Client: The target is the acyl carrier protein of Nitrogeniibacter aestuarii: MKPEVIRGDVVALLRRIAPEADLDALRGDRALRAQIDIDSMDSLNILAGLAEVFGIAVPETDYGRLQTLDDIVAYVAERTGSGGG

The starting nanobody, numbered sequentially along its chain, is: QVQLQQSGGGLVQAGGSLRLSCAASGRYASLYNRGWFRQAPGKEREFVGGIRSGDGSTTYADSVRGRFTISRDDAKATVYLQMNSLKPEDTAVYYCATFRPAIDTFSASAANIWGQGTQVTVSS

Folding the sequences together gives this model.
Amino acid sequence: MKPEVIRGDVVALLRRIAPEADLDALRGDRALRAQIDIDSMDSLNILAGLAEVFGIAVPETDYGRLQTLDDIVAYVAERTGSGGG
Amino acid sequence: QVQLQQSGGGLVQAGGSLRLSCAASGRYASLYNRGWFRQAPGKEREFVGGIRSGDGSTTYADSVRGRFTISRDDAKATVYLQMNSLKPEDTAVYYCATFRPAIDTFSASAANIWGQGTQVTVSS
């Protein structure tokens, strides 16, 4: 899948988790926590959402690597675009 | 978890029209792609058409292209199948199914959740 389609899907997930956040102004190369007000529960809901909606279970060793929107998009693309599902 | 509720089937004469509905419920229901399939007695379930949640793009099986149209209402997490110019060979149980966004195919084996099915009968 193309990254821009994946990005749209990830932003849609974020909008459901943090509906009050201004996602239209979100920069993909900067930390989510620096741009929008997300708490520890929102962070857990993002991980649960990746598992439920995208079928991607993120191991704890990878949590620190998903700090930006670009990071999340790349993570999803890697696990869906490699031909392995 | 996503659940699907189908409606809108029935009996119609050849050349007629029907509109099927597939309403999704659940926290992330509007994020899934939706596909329509059908199964006639004694046949395998076959793809009819699908719509991607992200960009609304649609694809159709050759047998229905130009006659069937898929649309959506994002506020209701509902996808519709408008069936025009119906033929007796369109008679089948119609199923809707969800597909995770990461799945870029509408094969039956890739479906996540299936609706309960609705009968469409086209009389000659």

Consultant: All the structures and outcomes here are computed predictions, plausible but not verified by measurement.

Client: The first round edits the binder's Tyr32 to Arg, Ser53 to Thr and Asp104 to Asn. On the target, Tyr32 hydrogen-bonds to the Glu52 backbone, Ser53 grazes Asp9, and Asp104 rests on Met1. True or false: these edits cost predicted binding.

Consultant: True, much of it is predicted to be lost. No reliable pose emerges, so no single edit can be blamed. The starting design remains the reference.

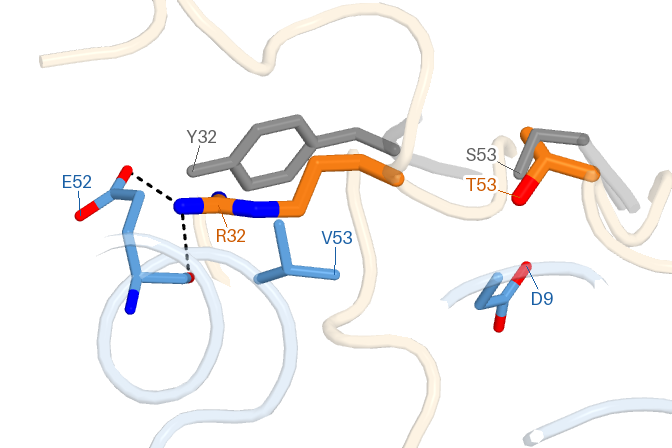
Tyr32 to Arg and Ser53 to Thr near target Asp9, Glu52 and Val53, with old side chains gray, new ones orange and target residues blue. Here and below, any dashes link polar atoms that lie close in one sampled model; the text goes by what most predictions agree on, which may be fewer bonds.

Client: In CDR1, Arg27 forms a salt bridge with target Glu52, and its backbone hydrogen-bonds to target Arg16. If I introduce Arg27 to Tyr, does binding go down?

Consultant: No, it holds steady in the prediction. Tyr27 keeps the backbone bond and lies against Arg16, while binder Tyr28 leaves Arg16, touches Ala48 and bonds to the Asn45 and Gly49 backbones. These gains may offset the lost salt bridge. The edit is not kept.

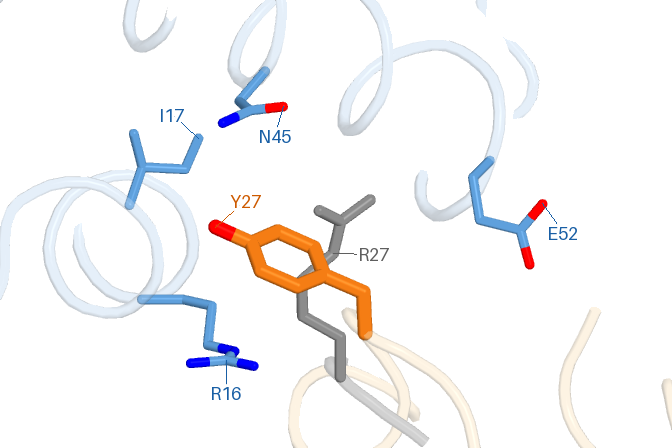
Arg27 to Tyr beside target Arg16, Asn45 and Glu52.

Client: In CDR3, Asp104 touches target Met1. Is it correct that Asp104 to Tyr outperforms the reference?

Consultant: Incorrect; it is predicted to underperform. Its placement is uncertain, leaving no contacts to explain why.

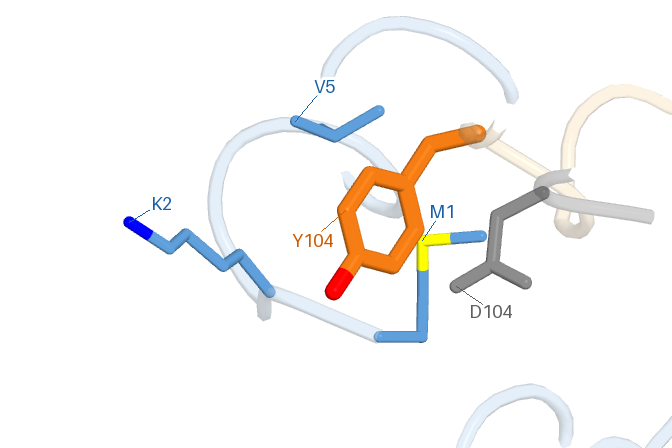
Asp104 to Tyr near target Met1, Lys2 and Val5.

Client: Tyr28 lies against the target's Leu13, Arg16, Gly49, Glu52 and Val53, Ala102 against Thr80, and Asp104 against Met1. Are Tyr28 to Asn, Ala102 to Val and Asp104 to Tyr favourable together?

Consultant: No, the prediction is strongly unfavourable, without a dependable pose. Removing such a well-connected ring could matter, but this round cannot separate the edits.

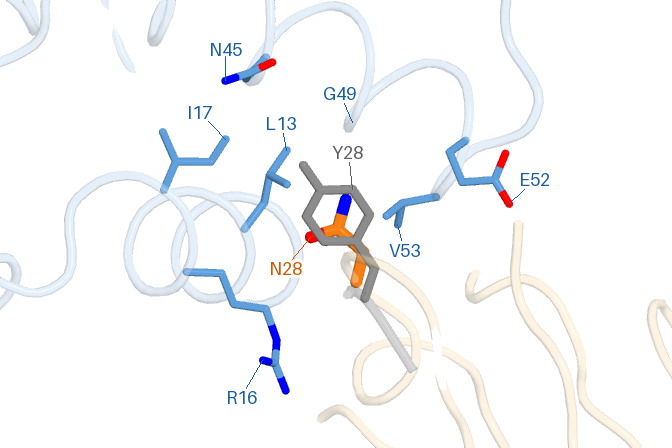
Tyr28 to Asn among target Leu13, Arg16, Gly49, Glu52 and Val53.

Client: Next are Tyr28 to Leu, Ser53 to His and Asp104 to Glu, at the binder positions facing that same patch, Asp9 and Met1 respectively. Do they improve or worsen binding?

Consultant: They worsen predicted binding, and the complex is again unresolved. Leucine may be a poor substitute for a broad ring, though the other edits could be responsible.

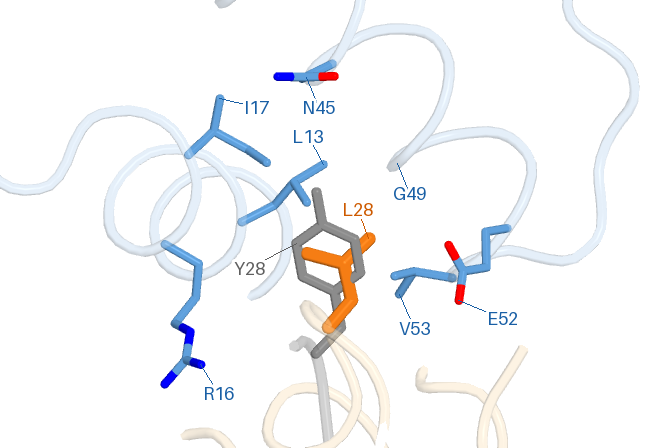
Tyr28 to Leu among target Leu13, Arg16, Gly49, Glu52 and Val53.

Client: Tyr32 bonds to the target's Glu52 backbone, Pro101 sits against Asp9, Val53 and Phe54, and Asp104 meets Met1. True or false: Tyr32 to Phe, Pro101 to Ile and Asp104 to Tyr together cost binding.

Consultant: False; the design gains predicted binding and becomes the reference, with all three edits. Phe32 rests on Glu52 and Val53. Ile101 keeps proline's neighbours and adds a backbone-to-backbone hydrogen bond with Val53, plausibly using the amide hydrogen that proline lacks. Tyr104 covers Met1 and Val5 and hydrogen-bonds to Asp9.

Elsewhere in the binder, Tyr28 bonds to the Asn45 backbone, Leu31 reaches Arg16, and Ala102 eases off Thr80. No edit earns sole credit, and since Tyr104 alone did worse, its value seems to depend on its companions.

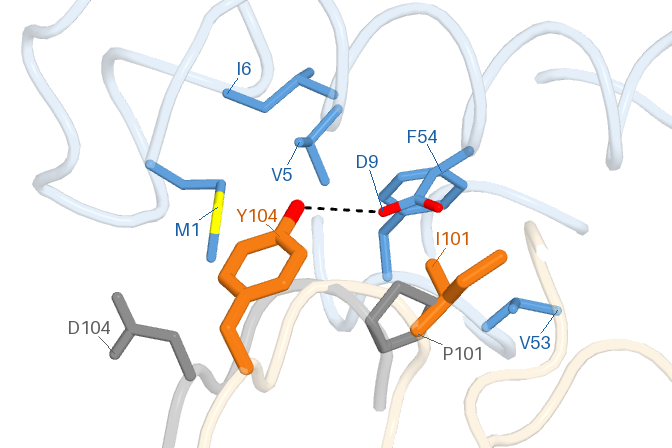
Pro101 to Ile and Asp104 to Tyr beside target Met1, Val5, Asp9, Val53 and Phe54.

Client: Leu31 in CDR1 contacts the target's Ala12, Leu13, Arg16 and Val53. If I introduce Leu31 to Val, does binding go down?

Consultant: Yes, predicted binding drops sharply, and no trustworthy pose is found. Valine is shorter, but without contacts the cause stays open.

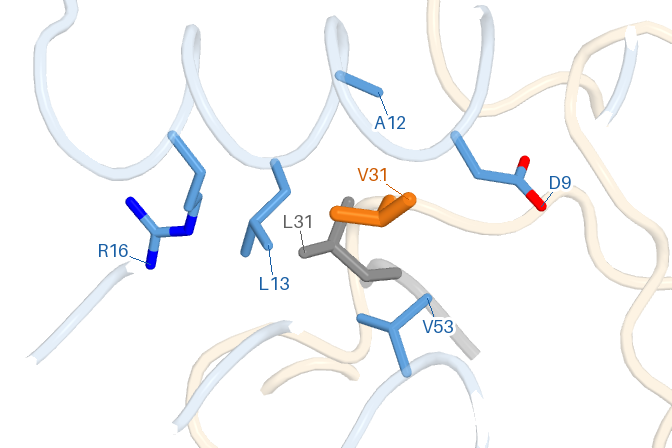
Leu31 to Val near target Ala12, Leu13, Arg16 and Val53.

Client: Tyr104 covers target Met1 and Val5 and bonds to Asp9. Is it correct that Tyr104 to Lys outperforms the reference?

Consultant: Incorrect; it underperforms in the prediction. Lys104 touches only Met1, and binder Arg27 loses its salt bridge. Lysine could in principle pair with Asp9, but its flexible chain apparently cannot replace a ring that both covers Val5 and positions a hydroxyl.

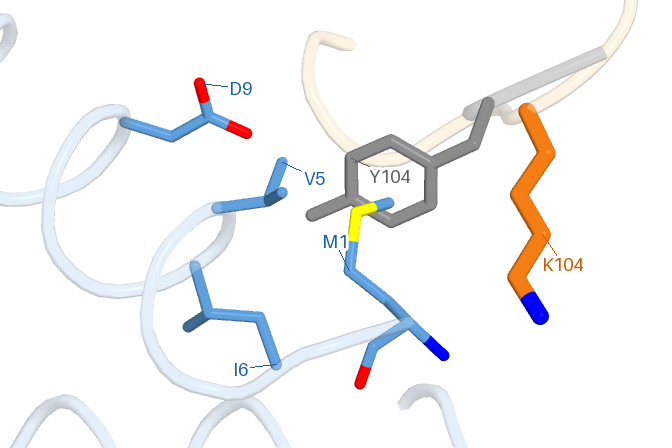
Tyr104 to Lys beside target Met1, Val5 and Asp9.

Client: Arg27 pairs with target Glu52, Tyr28 spans the patch from Leu13 to Val53 and bonds to Asn45, and Leu31 meets Ala12, Leu13, Arg16 and Val53. Are Arg27 to Asn, Tyr28 to His and Leu31 to Trp a favourable set?

Consultant: No, they are predicted to be unfavourable. Asn27 only brushes Asn45 and Glu52. His28 bonds to Asn45 but keeps only Gly49 from the old packing. Trp31 lies against Leu13, Ile17, Ile46, Gly49, Leu50 and Val53, while binder Ser30 and Ser53 bond to Arg16. The binder seems to shift, and its new contacts may not repay those surrendered.

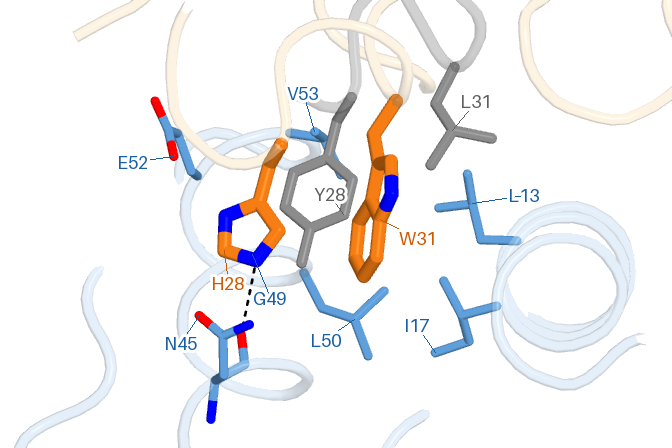
Tyr28 to His and Leu31 to Trp among target Leu13, Ile17, Asn45, Gly49 and Val53.

Client: Arg100 in CDR3 now rests on target Val53 and Gly55. Does Arg100 to Trp improve or worsen binding?

Consultant: It greatly worsens predicted binding. Trp100 trades Val53 for Phe54, and the hydrogen bonds from binder Tyr28 to Asn45 and Tyr104 to Asp9 disappear. The bulky ring probably nudges both loops out of position.

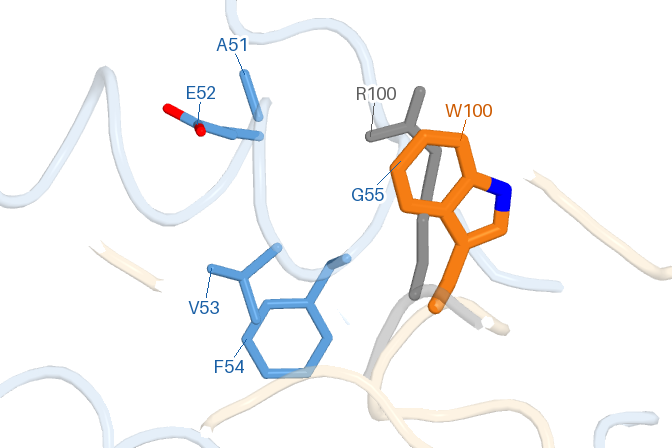
Arg100 to Trp beside target Val53, Phe54 and Gly55.

Client: Arg27 pairs with target Glu52, Leu31 sits by Ala12, Leu13, Arg16 and Val53, and Ala102 skims Asp9, Phe54 and Thr80. True or false: Arg27 to Trp, Leu31 to Trp and Ala102 to Phe cost binding.

Consultant: True, the predicted loss is large, with no credible pose. Three big rings may crowd the interface, but none can be singled out.

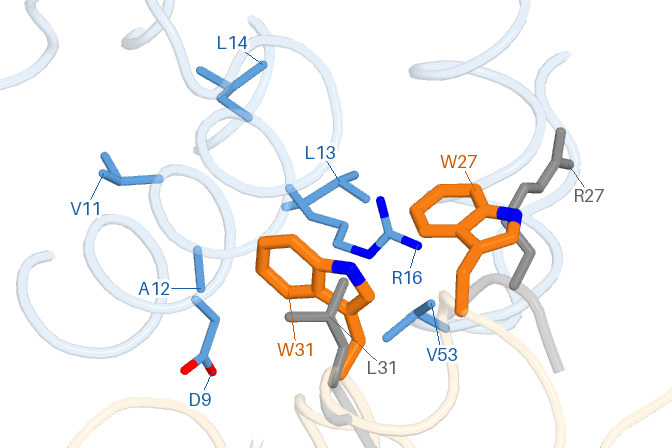
Leu31 to Trp and Arg27 to Trp, laid onto the reference pose, near target Ala12, Leu13, Arg16 and Val53.

Client: Phe32 in CDR1 lies on target Glu52 and Val53. If I introduce Phe32 to Leu, does binding go down?

Consultant: Yes, it falls steeply in the prediction, and the pose becomes uncertain. Both residues are hydrophobic, so the ring's size or flat shape probably matters.

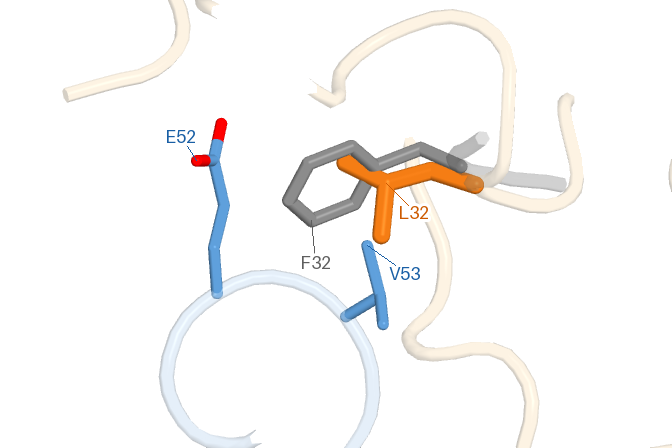
Phe32 to Leu near target Glu52 and Val53.

Client: Back to Tyr104, which reaches target Met1, Val5 and Asp9. Is it correct that Tyr104 to Asn outperforms the reference?

Consultant: Incorrect; it is expected to underperform. Like lysine, asparagine keeps only Met1. It can donate hydrogen bonds, but seems too short to reach Asp9 or cover Val5.

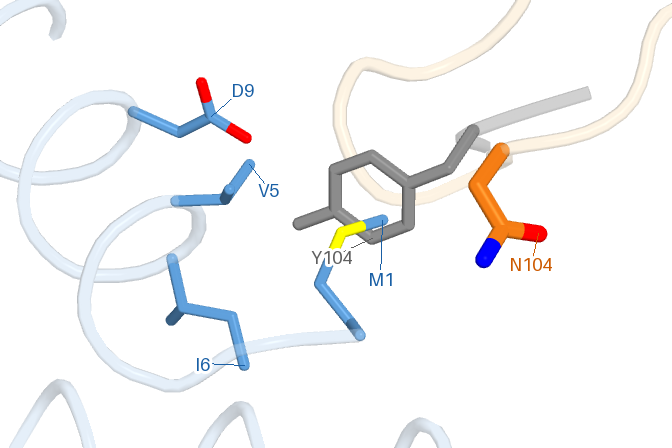
Tyr104 to Asn beside target Met1, Val5 and Asp9.

Client: Arg27 still has its salt bridge to target Glu52. Is Arg27 to Tyr favourable in the present reference?

Consultant: Yes, it is predicted to be favourable, and this design becomes the reference. Tyr27 lies against Arg16 and bonds to it through its own backbone. Binder Tyr28 leaves Arg16, touches Ala48 and bonds to the Gly49 backbone. A ring against arginine is a common pairing, and it may free Tyr28 to settle along the helix. Similar contacts were neutral earlier, so the benefit apparently depends on the edits kept since.

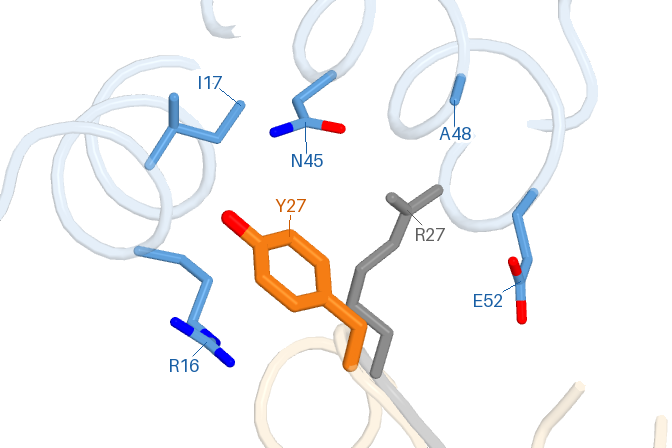
Arg27 to Tyr beside target Arg16, Asn45, Ala48 and Glu52.

Client: Ile101 contacts the target's Asp9, Val53 and Phe54, with a backbone bond to Val53. Does Ile101 to Asn improve or worsen binding?

Consultant: It worsens predicted binding considerably, although Asn101 keeps those contacts and adds a hydrogen bond to Asp9. Val53 and Phe54 are nonpolar, so burying an amide against them probably costs more than the bond returns.

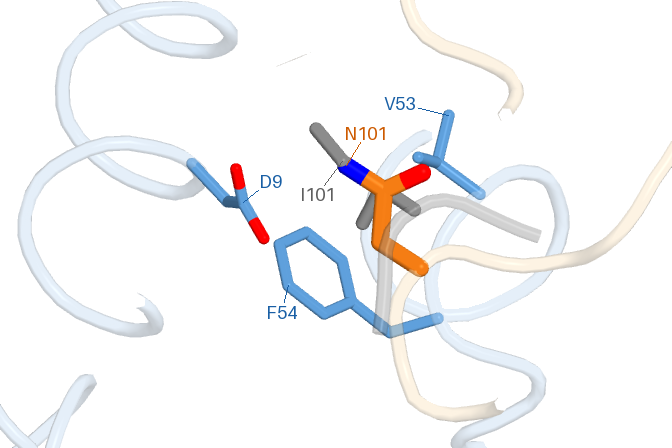
Ile101 to Asn among target Asp9, Val53 and Phe54.

Client: Leu31 still touches target Ala12, Leu13, Arg16 and Val53. True or false: Leu31 to Val costs this reference some binding.

Consultant: False; it gains predicted binding and becomes the new reference. Val31 keeps all four neighbours, and binder Tyr27 adds a hydrogen bond to Asn45. The same edit did badly when position 27 was arginine, the only difference between the two backgrounds. Perhaps the smaller side chain lets the loop settle once Tyr27 supports it, though the contacts do not fully explain the reversal.

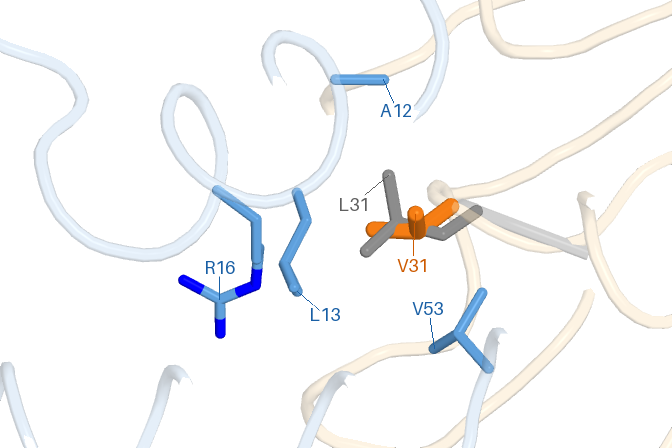
Leu31 to Val among target Ala12, Leu13, Arg16 and Val53.

Client: Phe32 still rests on target Glu52 and Val53. If I introduce Phe32 to Leu now, does binding go down?

Consultant: Yes, the predicted drop is again large. Leu32 keeps Val53 but loses Glu52. Binder Tyr27 loses its bond to Asn45, and Tyr104 loses both Met1 and its bond to Asp9. Such distant effects suggest that the ring helps seat the whole binder.

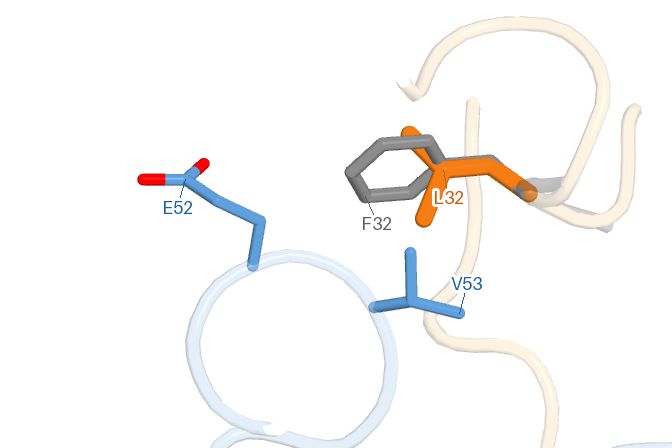
Phe32 to Leu beside target Glu52 and Val53.

Client: Arg100 lies along target Val53 and Gly55. Is it correct that Arg100 to Lys outperforms the reference?

Consultant: Incorrect; predicted performance is on par. Lys100 makes the same contacts, suggesting that either long, flexible, positive side chain fits. Arg100 stays.

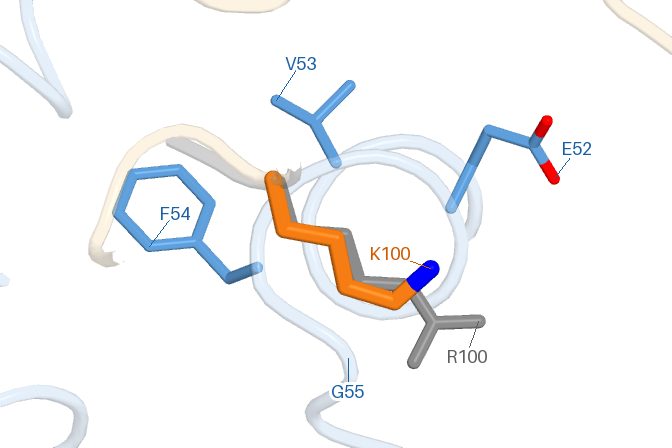
Arg100 to Lys beside target Val53 and Gly55.

Client: Tyr28 contacts the target's Leu13, Ala48, Gly49, Glu52 and Val53, and bonds to the Asn45 and Gly49 backbones. Is Tyr28 to Asn favourable on its own?

Consultant: No, it is predicted to be very unfavourable, with no reliable pose. Asparagine probably cannot span this patch, which fits the poorer showing of every variant that replaced this tyrosine.

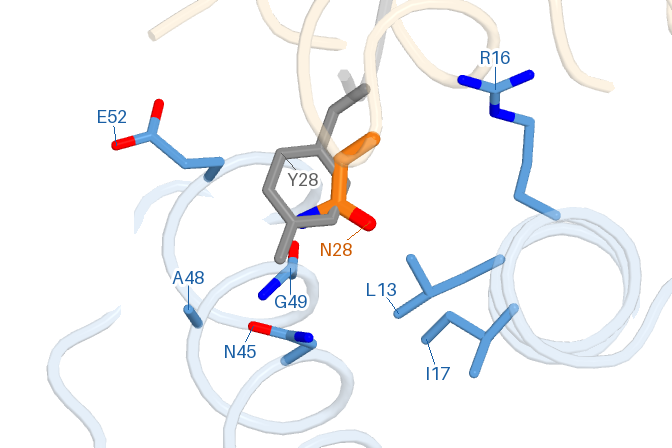
Tyr28 to Asn near target Leu13, Asn45, Ala48, Gly49 and Glu52.

Client: Which design comes out best overall?

Consultant: The one carrying Arg27 to Tyr, Leu31 to Val, Tyr32 to Phe, Pro101 to Ile and Asp104 to Tyr. It is predicted to bind far better than the start, with a confidently modelled interface: QVQLQQSGGGLVQAGGSLRLSCAASGYYASVFNRGWFRQAPGKEREFVGGIRSGDGSTTYADSVRGRFTISRDDAKATVYLQMNSLKPEDTAVYYCATFRIAIYTFSASAANIWGQGTQVTVSS

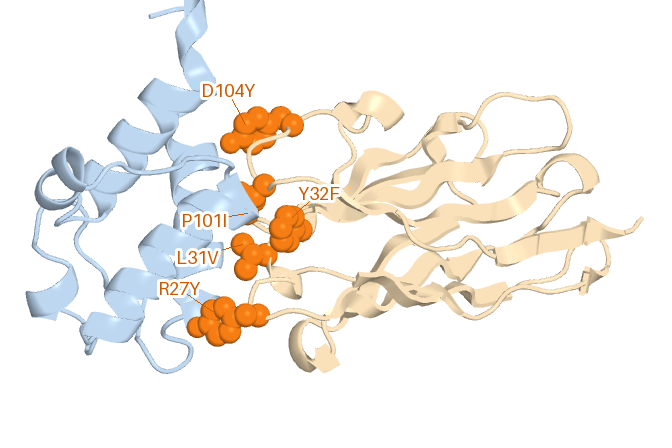
The whole final complex, with the target pale blue, the binder pale orange and the side chains that differ from the start as orange spheres.

Client: What does this target want from a binder?

Consultant: The predictions favour covering the largely nonpolar helical surface around its Leu13, Val53 and Phe54, with hydrogen bonds at the edges. In CDR1, that means Tyr28 spanning the patch and bonding to the target backbone, Phe32 on Glu52 and Val53, and Tyr27 against Arg16, with compact Val31 favoured once Tyr27 is present.

In CDR3, they favour hydrophobic Ile101 with its backbone bond to Val53, Tyr104 reaching Met1, Val5 and Asp9, and arginine or lysine at 100. Binder Arg52 in CDR2 also forms a salt bridge with Asp9, though no edit tests it.

They argue against shrinking the rings at 28, 32 or 104, putting a polar amide at 101, or placing tryptophan at 100. An extra hydrogen bond does not guarantee better predicted binding, and edits at 27, 31 and 104 need judging alongside the rest of the design.